The target was an RTX toxin-activating lysine-acyltransferase from Alphaproteobacteria, possibly a single domain of it: MHDNTNTNLEPGLDFTVLGESLALMAQCDLYRSRSIDQFGALVLPPMKLGQFRIWRRKGLAVALATWAYLDTDTEKAVLEDDTPLSPDEWSCGTNPVVMDLVAPFGDGFAASRDLVRTVFPGLAFKAVRRAADGRPRRVVQFAGLNADGQKVSRSSRIC

The starting design was an 87-residue helical minibinder: MSVREEIEDQREDIEEVLDNPNMQSFEAEFIFQEIYDFAREEGYPELAELMKDFADVAAKTGSIQAAREYVRKNRRRLDELLDEAEA

In silico complex, binder last:
């Protein structure tokens, strides 16, 4: 009789998800040269908090998002100064920021729409678009409201 | 921002799509959609149509390489339309 031992895995850390995240990031130039320490800093805190999502097609991971809920000062430091988050900062406030959206096979727009609809319903959230050197170039706001009260997504220069 | 300044910004964004090794196809799609919205608002229907075509290629293929190829194939027309909008 076989031992069925591992049905009580702790929430927030899943080794399959960790492996899928690594595999996705390895496909992208922005992430593939990162050290193990840097990879851990990007994925472990949000995974422990459940502030991540993996999208799969036919059982294969195709996209990953991680996000934080930041206070105003921390949000500004991340978006404008590229200040890394400490583990304690990933849920220090209420402003949603998607820290990484990794979609090397073309699933990123569908993932971002899913974030708008199911993770952040009724909220705007922000992310950065990065230049070739990896530094923030634009802040992208998803599902913000225009003057007519309609949801729009827009980017702006970082000044 | 003036129309001229917006067009200069859009040229920079197109160059980023073509040359930035960190560019993912969904980011290119977002850039094309932003230029599409500008073009519709400001009354540049041929530019809007081209941006819709660029966004559709990025969406349907999911490939930054395919999106880049299509932009390059249409680069002369793109530059002409941007020049006309800037004038």
């Amino acid at each position: 009789m076989h031992d069925n031992t591992n049905t009580n895995l702790e929430p927030g850390l899943d080794f399959t998800v960790l492996g899928e995240s690594l595999a996705l990031m390895a496909q992208c130039d922005l992430y593939r040269s990162r050290s193990i320490d840097q990879f851990g800093a990007l994925v472990l805190p949000p995974m422990k908090l459940g502030q991540f999502r993996i999208w799969r097609r036919k059982g294969l991971a195709v996209a990953l998002a991680t996000w934080a809920y930041l206070d105003t000062d921390t949000e500004k430091a991340v978006l404008e100064d590229d200040t890394p988050l400490s583990p304690d900062e990933w849920s220090c406030g209420t402003n949603p920021v998607v820290m990484d959206l990794v979609a090397p096979f073309g699933d990123g727009f569908a993932a971002s729409r899913d974030l708008v609809r199911t993770v952040f319903p009724g909220l705007a959230f922000k992310a950065v678009r990065r230049a070739a050197d990896g530094r923030p170039r634009r802040v992208v706001q998803f599902a913000g409201l225009n003057a007519d009260g309609q949801k729009v997504s827009r980017s702006s220069r970082i000044c | 921002m003036s129309v001229r300044e917006e067009i200069e910004d859009q040229r920079e964004d197109i160059e980023e799509v073509l040359d930035n090794p960190n560019m993912q196809s969904f980011e290119a799609e977002f850039i094309f959609q932003e230029i599409y919205d500008f073009a519709r608002e400001e009354g540049y229907p041929e530019l809007a149509e081209l941006m819709k075509d660029f966004a559709d290629v990025a969406a349907k293929t999911g490939s930054i390489q395919a999106a880049r190829e299509y932009v390059r194939k249409n680069r002369r027309r793109l530059d002409e339309l941007l020049d006309e909008a800037e004038a």

The site offered an arginine-rich stretch (R129, R137, R138, R154, R157), exposed loop backbone around A131 and A132, and a hydrophobic surface including L101, F109, V140 and F142. The binder met these with its acidic first helix, the following loop and its second helix, respectively. Residues numbered above 100 are always the target's, and lower numbers are the binder's unless stated otherwise.

Nothing was measured in a lab: structures and outcomes alike were computed. Each mutant was compared with the parent, the best design up to that point.

## Mutant 1

M23L/K73E outperformed the starting design in silico and became the parent. In the loop, M23 had lacked a stable partner, whereas leucine settled against R129, plausibly because an arginine's stem offers some hydrophobic surface. Position 73, in helix 4, made no lasting contact either way, though its contribution could not be separated.

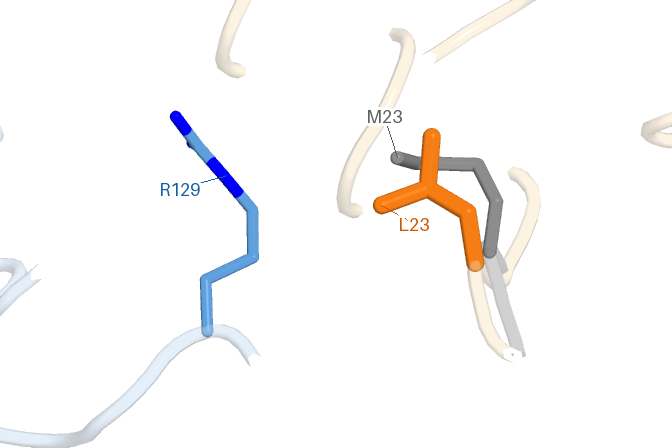
M23L beside target R129, with the old side chain in gray, the new one in orange and the target in blue. In every panel, a dashed line is a polar contact in that particular model; a bond that most other predictions lack is treated as absent in the text.

## Mutant 2

E27D/K52S performed on a par with the parent in silico and was not kept. The shorter aspartate in helix 2 only grazed R129, which glutamate had rested against, while E34 gained a salt bridge to that arginine, perhaps in compensation. Position 52, in helix 3, stayed out of the interface.

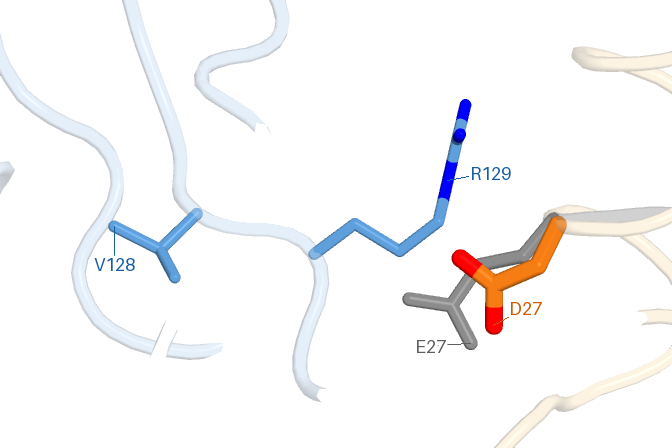
E27D with target V128 and R129.

## Mutant 3

N22M/E29W underperformed badly in silico. The loop's N22 had hydrogen-bonded to the backbone of A131 and A132. Methionine lay against target D29, L30 and A132 but had no side-chain amide to supply those bonds, a likely cost. In helix 2, tryptophan touched F109, as E29 already had.

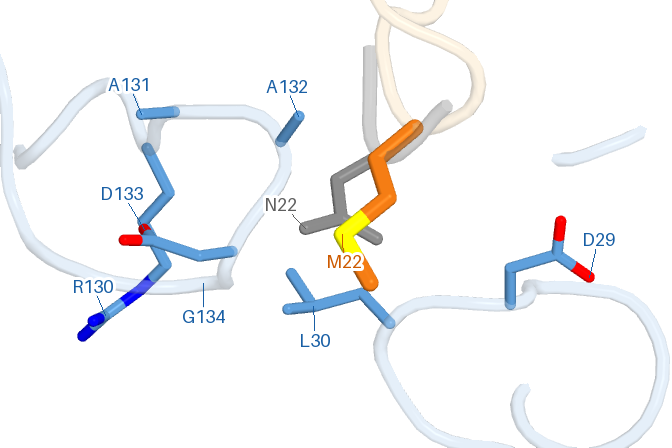
N22M near target D29, L30, A131 and A132.

## Mutant 4

With S25Q/E29Y, the design underperformed by a wide margin in silico. Both new helix 2 side chains leaned on F109, whereas S25 had merely brushed G106. Nearby, however, F30 left V140, S153 and R154 for K151. Extra bulk around F109 may have pushed the helix out of place.

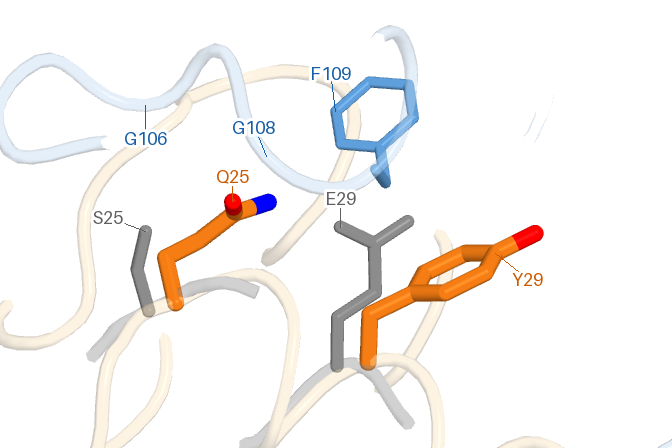
S25Q/E29Y with target G106, G108 and F109.

## Mutant 5

E16K/E41M heavily underperformed the parent in silico. It removed the acids that had paired with R137 from helix 1 and R154 from helix 2, and no reliable pose emerged. Repulsion between lysine and the arginines was a reasonable suspect, but there were no trustworthy new contacts to check.

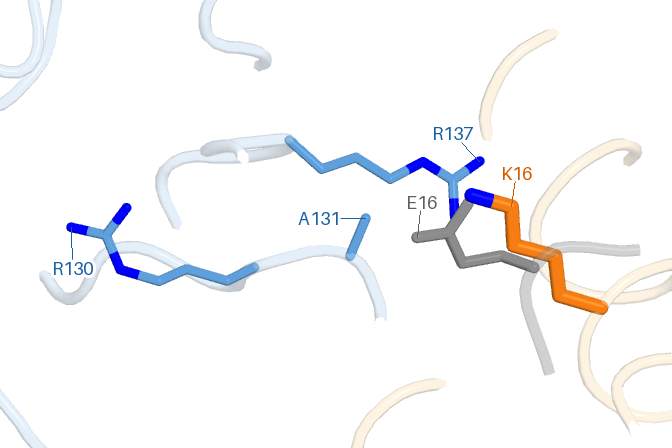
The E16K site with target R130, A131 and R137.

## Mutant 6

The parent far outperformed Q24W/F26W in silico. Q24, in the loop, had hydrogen-bonded to the backbone of L101 and A103, and tryptophan traded this for contact with target C28. In helix 2, W26 kept L101 and G108 but lost A103. The larger rings apparently could not replace the original polar and steric fit.

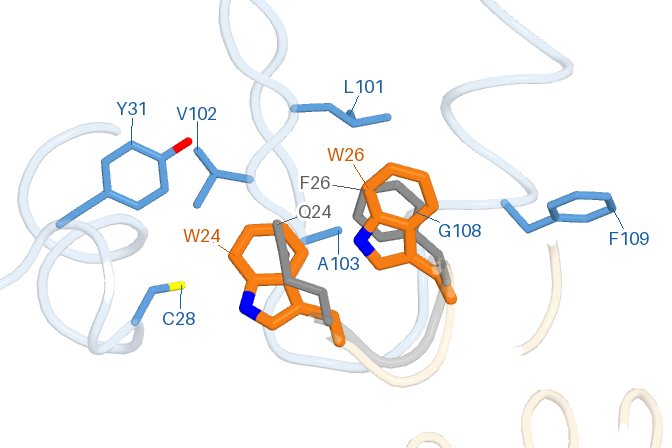
Q24W/F26W among target C28, L101, A103 and G108.

## Mutant 7

In silico, L23E/F30W underperformed severely. Glutamate replaced leucine's packing against R129 with a salt bridge, but D13 lost its own bridge to that arginine, suggesting competition for one partner. In helix 2, tryptophan retained V140 and F142 while giving up S153 and R154.

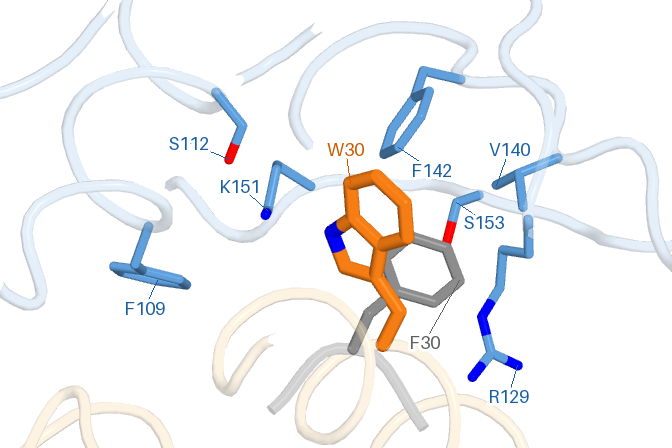
F30W facing target V140, F142 and S153.

## Mutant 8

E34W/G62A underperformed in silico. E34, in helix 2, had hydrogen-bonded to S155, including its backbone. Tryptophan instead lay across V140, F142 and S155, and F30 lost V140 and S153, so the new ring may have cost polar bonds and crowded a neighbor. Alanine at loop position 62 made firmer contact with F105 than glycine had.

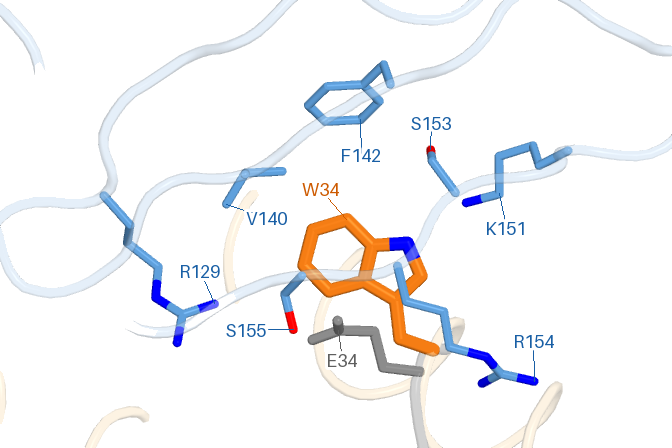
E34W with target V140, F142 and S155.

## Mutant 9

D9E/L23G greatly underperformed in silico. D9, in helix 1, had bridged to R138 and R157, and L23 had rested on R129. Glutamate preserved the charge with a longer reach, while glycine removed a side chain and probably loosened the loop. The mutant could not be placed with confidence, leaving the cause open.

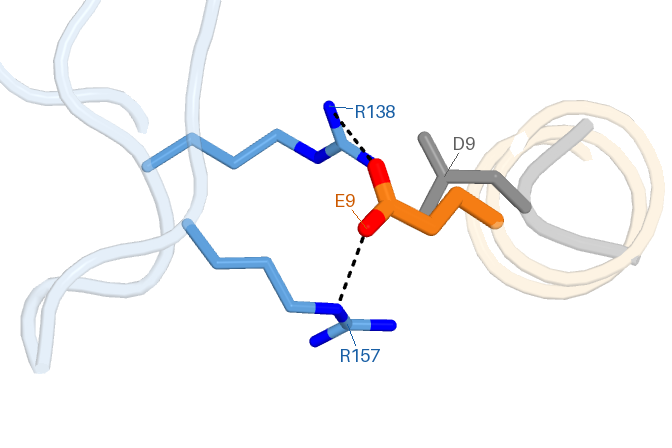
The D9E site beside target R138 and R157.

## Mutant 10

F30T/Y44E outperformed the parent in silico and took its place. Phenylalanine had spanned V140, F142, S153 and R154, whereas threonine touched only F142. Yet E29 gained a salt bridge to K151, E12 gained one to R138, and E34 hydrogen-bonded to S153. A smaller residue may have let these polar groups approach. Loop position 44 had no steady partner before or after, although its new negative charge could have suited this basic site.

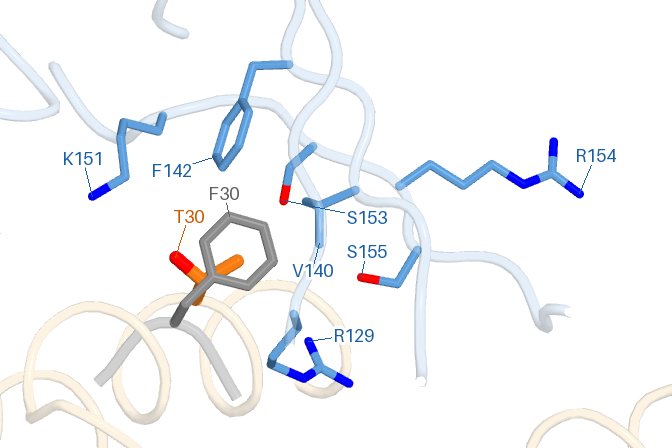
F30T near target V140, F142, K151 and S153.

## Mutant 11

Against this new parent, D13A/N20R underperformed sharply in silico. D13, in helix 1, had paired with R129, R137 and R138, while the loop's N20 had bonded to the backbone of R130 and A132. No dependable pose was found, possibly because an acid was lost and a positive charge added beside the arginines.

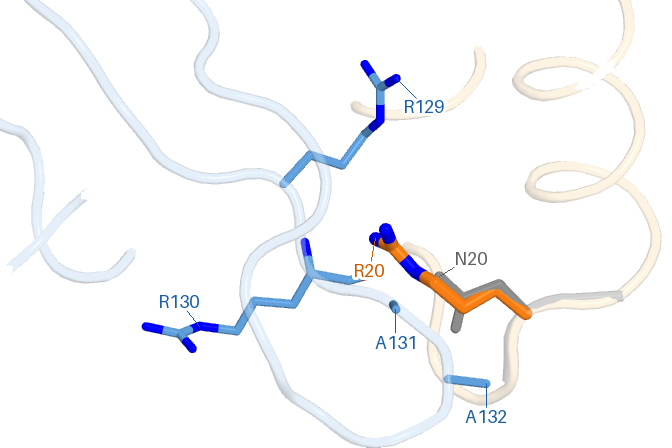
N20R, laid onto the parent's pose, with target R129, R130, A131 and A132.

## Mutant 12

E16Y/N22L was far outperformed by the parent in silico. Tyrosine lay along R129, R130 and R137 and even bonded to the R130 backbone, but the salt bridges of E16 were gone. Leucine, like methionine earlier, forfeited the backbone hydrogen bonds of N22. Added packing seemed a poor substitute for those polar interactions.

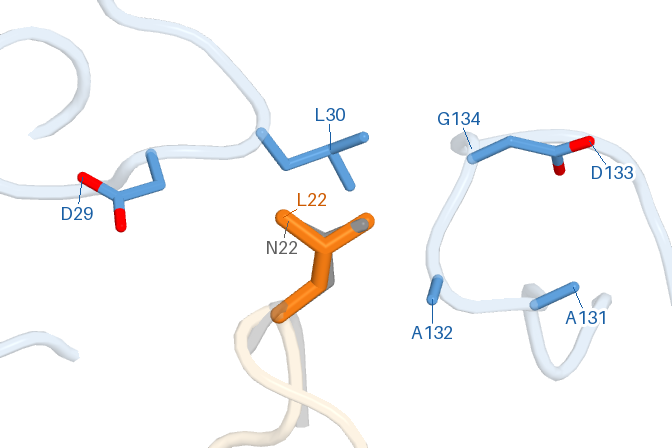
N22L beside target D29, L30, A131 and A132.

## Mutant 13

E12R/T30W underperformed drastically in silico. In helix 1, E12 had bridged to R137 and R138, whereas arginine put a like charge next to R137, and E16 lost its bridges too. Tryptophan added V140 to threonine's contact with F142. Repulsion was a likely factor, though both mutants carrying W30 had now fared poorly.

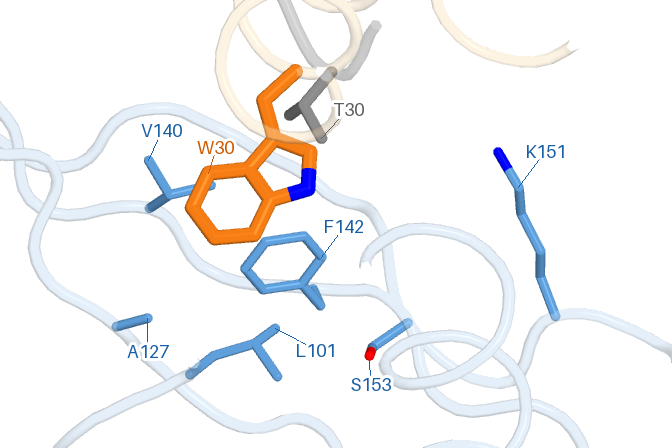
T30W with target V140 and F142.

## Mutant 14

For E8H/F26L, the result in silico was a large underperformance. E8, in helix 1, had paired with R157, and F26 had sat against L101 and G108. Losing either the charge or the flat ring could have mattered, but the pose was too uncertain to say.

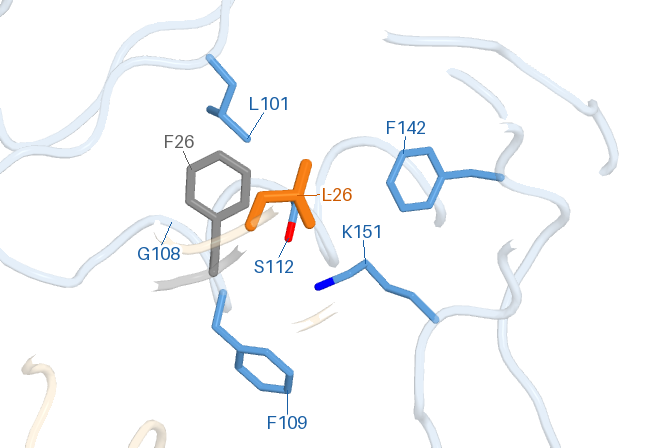
F26L, superimposed on the parent's pose, near target L101, G108 and F109.

## Mutant 15

D13A/E27Y strongly underperformed in silico. Tyrosine reached beyond R129 to A127, V140 and F142 and bonded to the V128 backbone. Alanine, however, scarcely reached the arginines, and the binder shifted. Both mutants containing D13A had done badly, implicating that acid without isolating it.

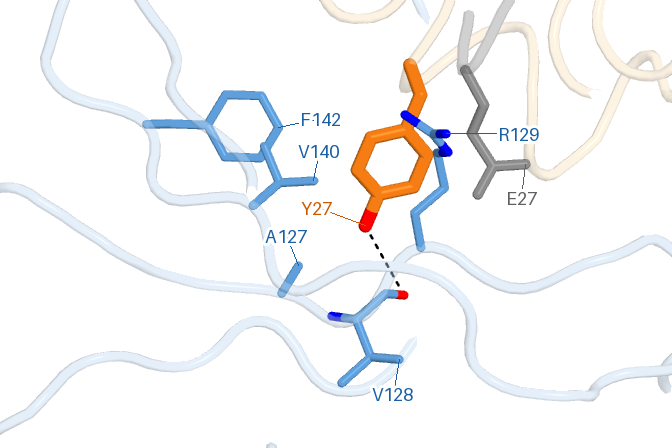
E27Y among target A127, V128, R129, V140 and F142.

## Mutant 16

E16D/F54L outperformed the parent in silico and was carried forward. Aspartate kept the negative charge and still rested on R137, but lacked glutamate's salt bridges to R129 and R137. Position 54, in helix 3, had no stable target contact in either form. The contacts did not explain this gain.

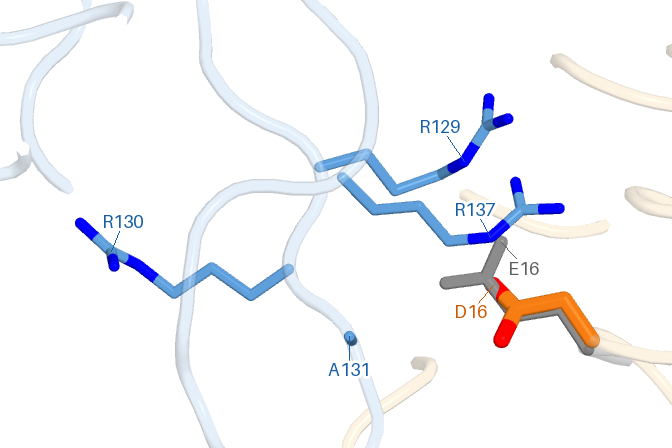
E16D beside target R129 and R137.

## Mutant 17

E29V/F38D underperformed by a large margin in silico. Valine stayed against F109 but could not bridge to K151. In helix 2, D38 paired with R154 where phenylalanine had had no steady partner, yet E6 lost its bridge to the same arginine. The new acid may simply have displaced an existing one.

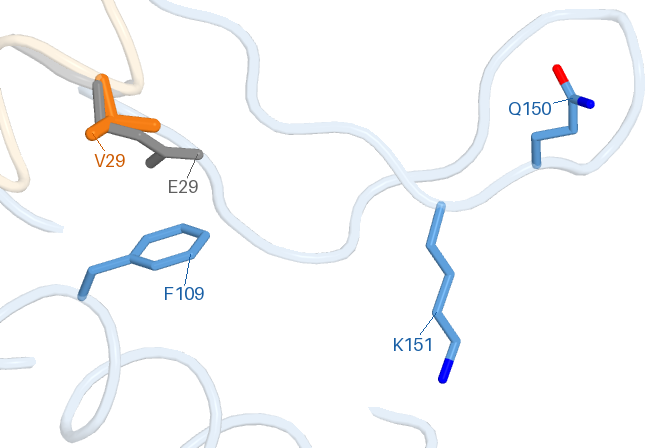
E29V with target F109, Q150 and K151.

## The resulting design

The best design was mutant 16, which carried E16D/M23L/F30T/Y44E/F54L/K73E and far outperformed the start in silico, with a confidently predicted interface. Its sequence was: MSVREEIEDQREDIEDVLDNPNLQSFEAETIFQEIYDFAREEGEPELAELMKDLADVAAKTGSIQAAREYVRENRRRLDELLDEAEA

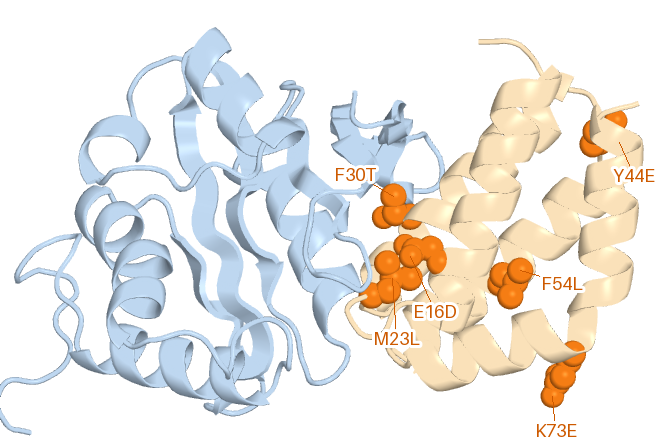
The final complex, with the target in pale blue, the binder in pale orange and side chains that differ from the start as orange spheres.

So what did this target want? Because the mutations came in pairs, each preference remained an inference. The predictions favored an acidic first helix, with D9, E12 and D13 facing the arginine cluster and an acid retained at 16. In the loop, they favored amides at 20, 22 and 24 to hydrogen-bond to the target's backbone, and leucine at 23 against R129. Along helix 2, they favored phenylalanine at 26 against L101 and G108, a small residue such as threonine at 30, and glutamates at 29 and 34 to reach K151, S153 and S155.

The predictions disfavored designs that put positive charge near the arginines, placed tryptophan at the interface, or exchanged a polar partner for hydrophobic bulk, even when that bulk touched more of the target.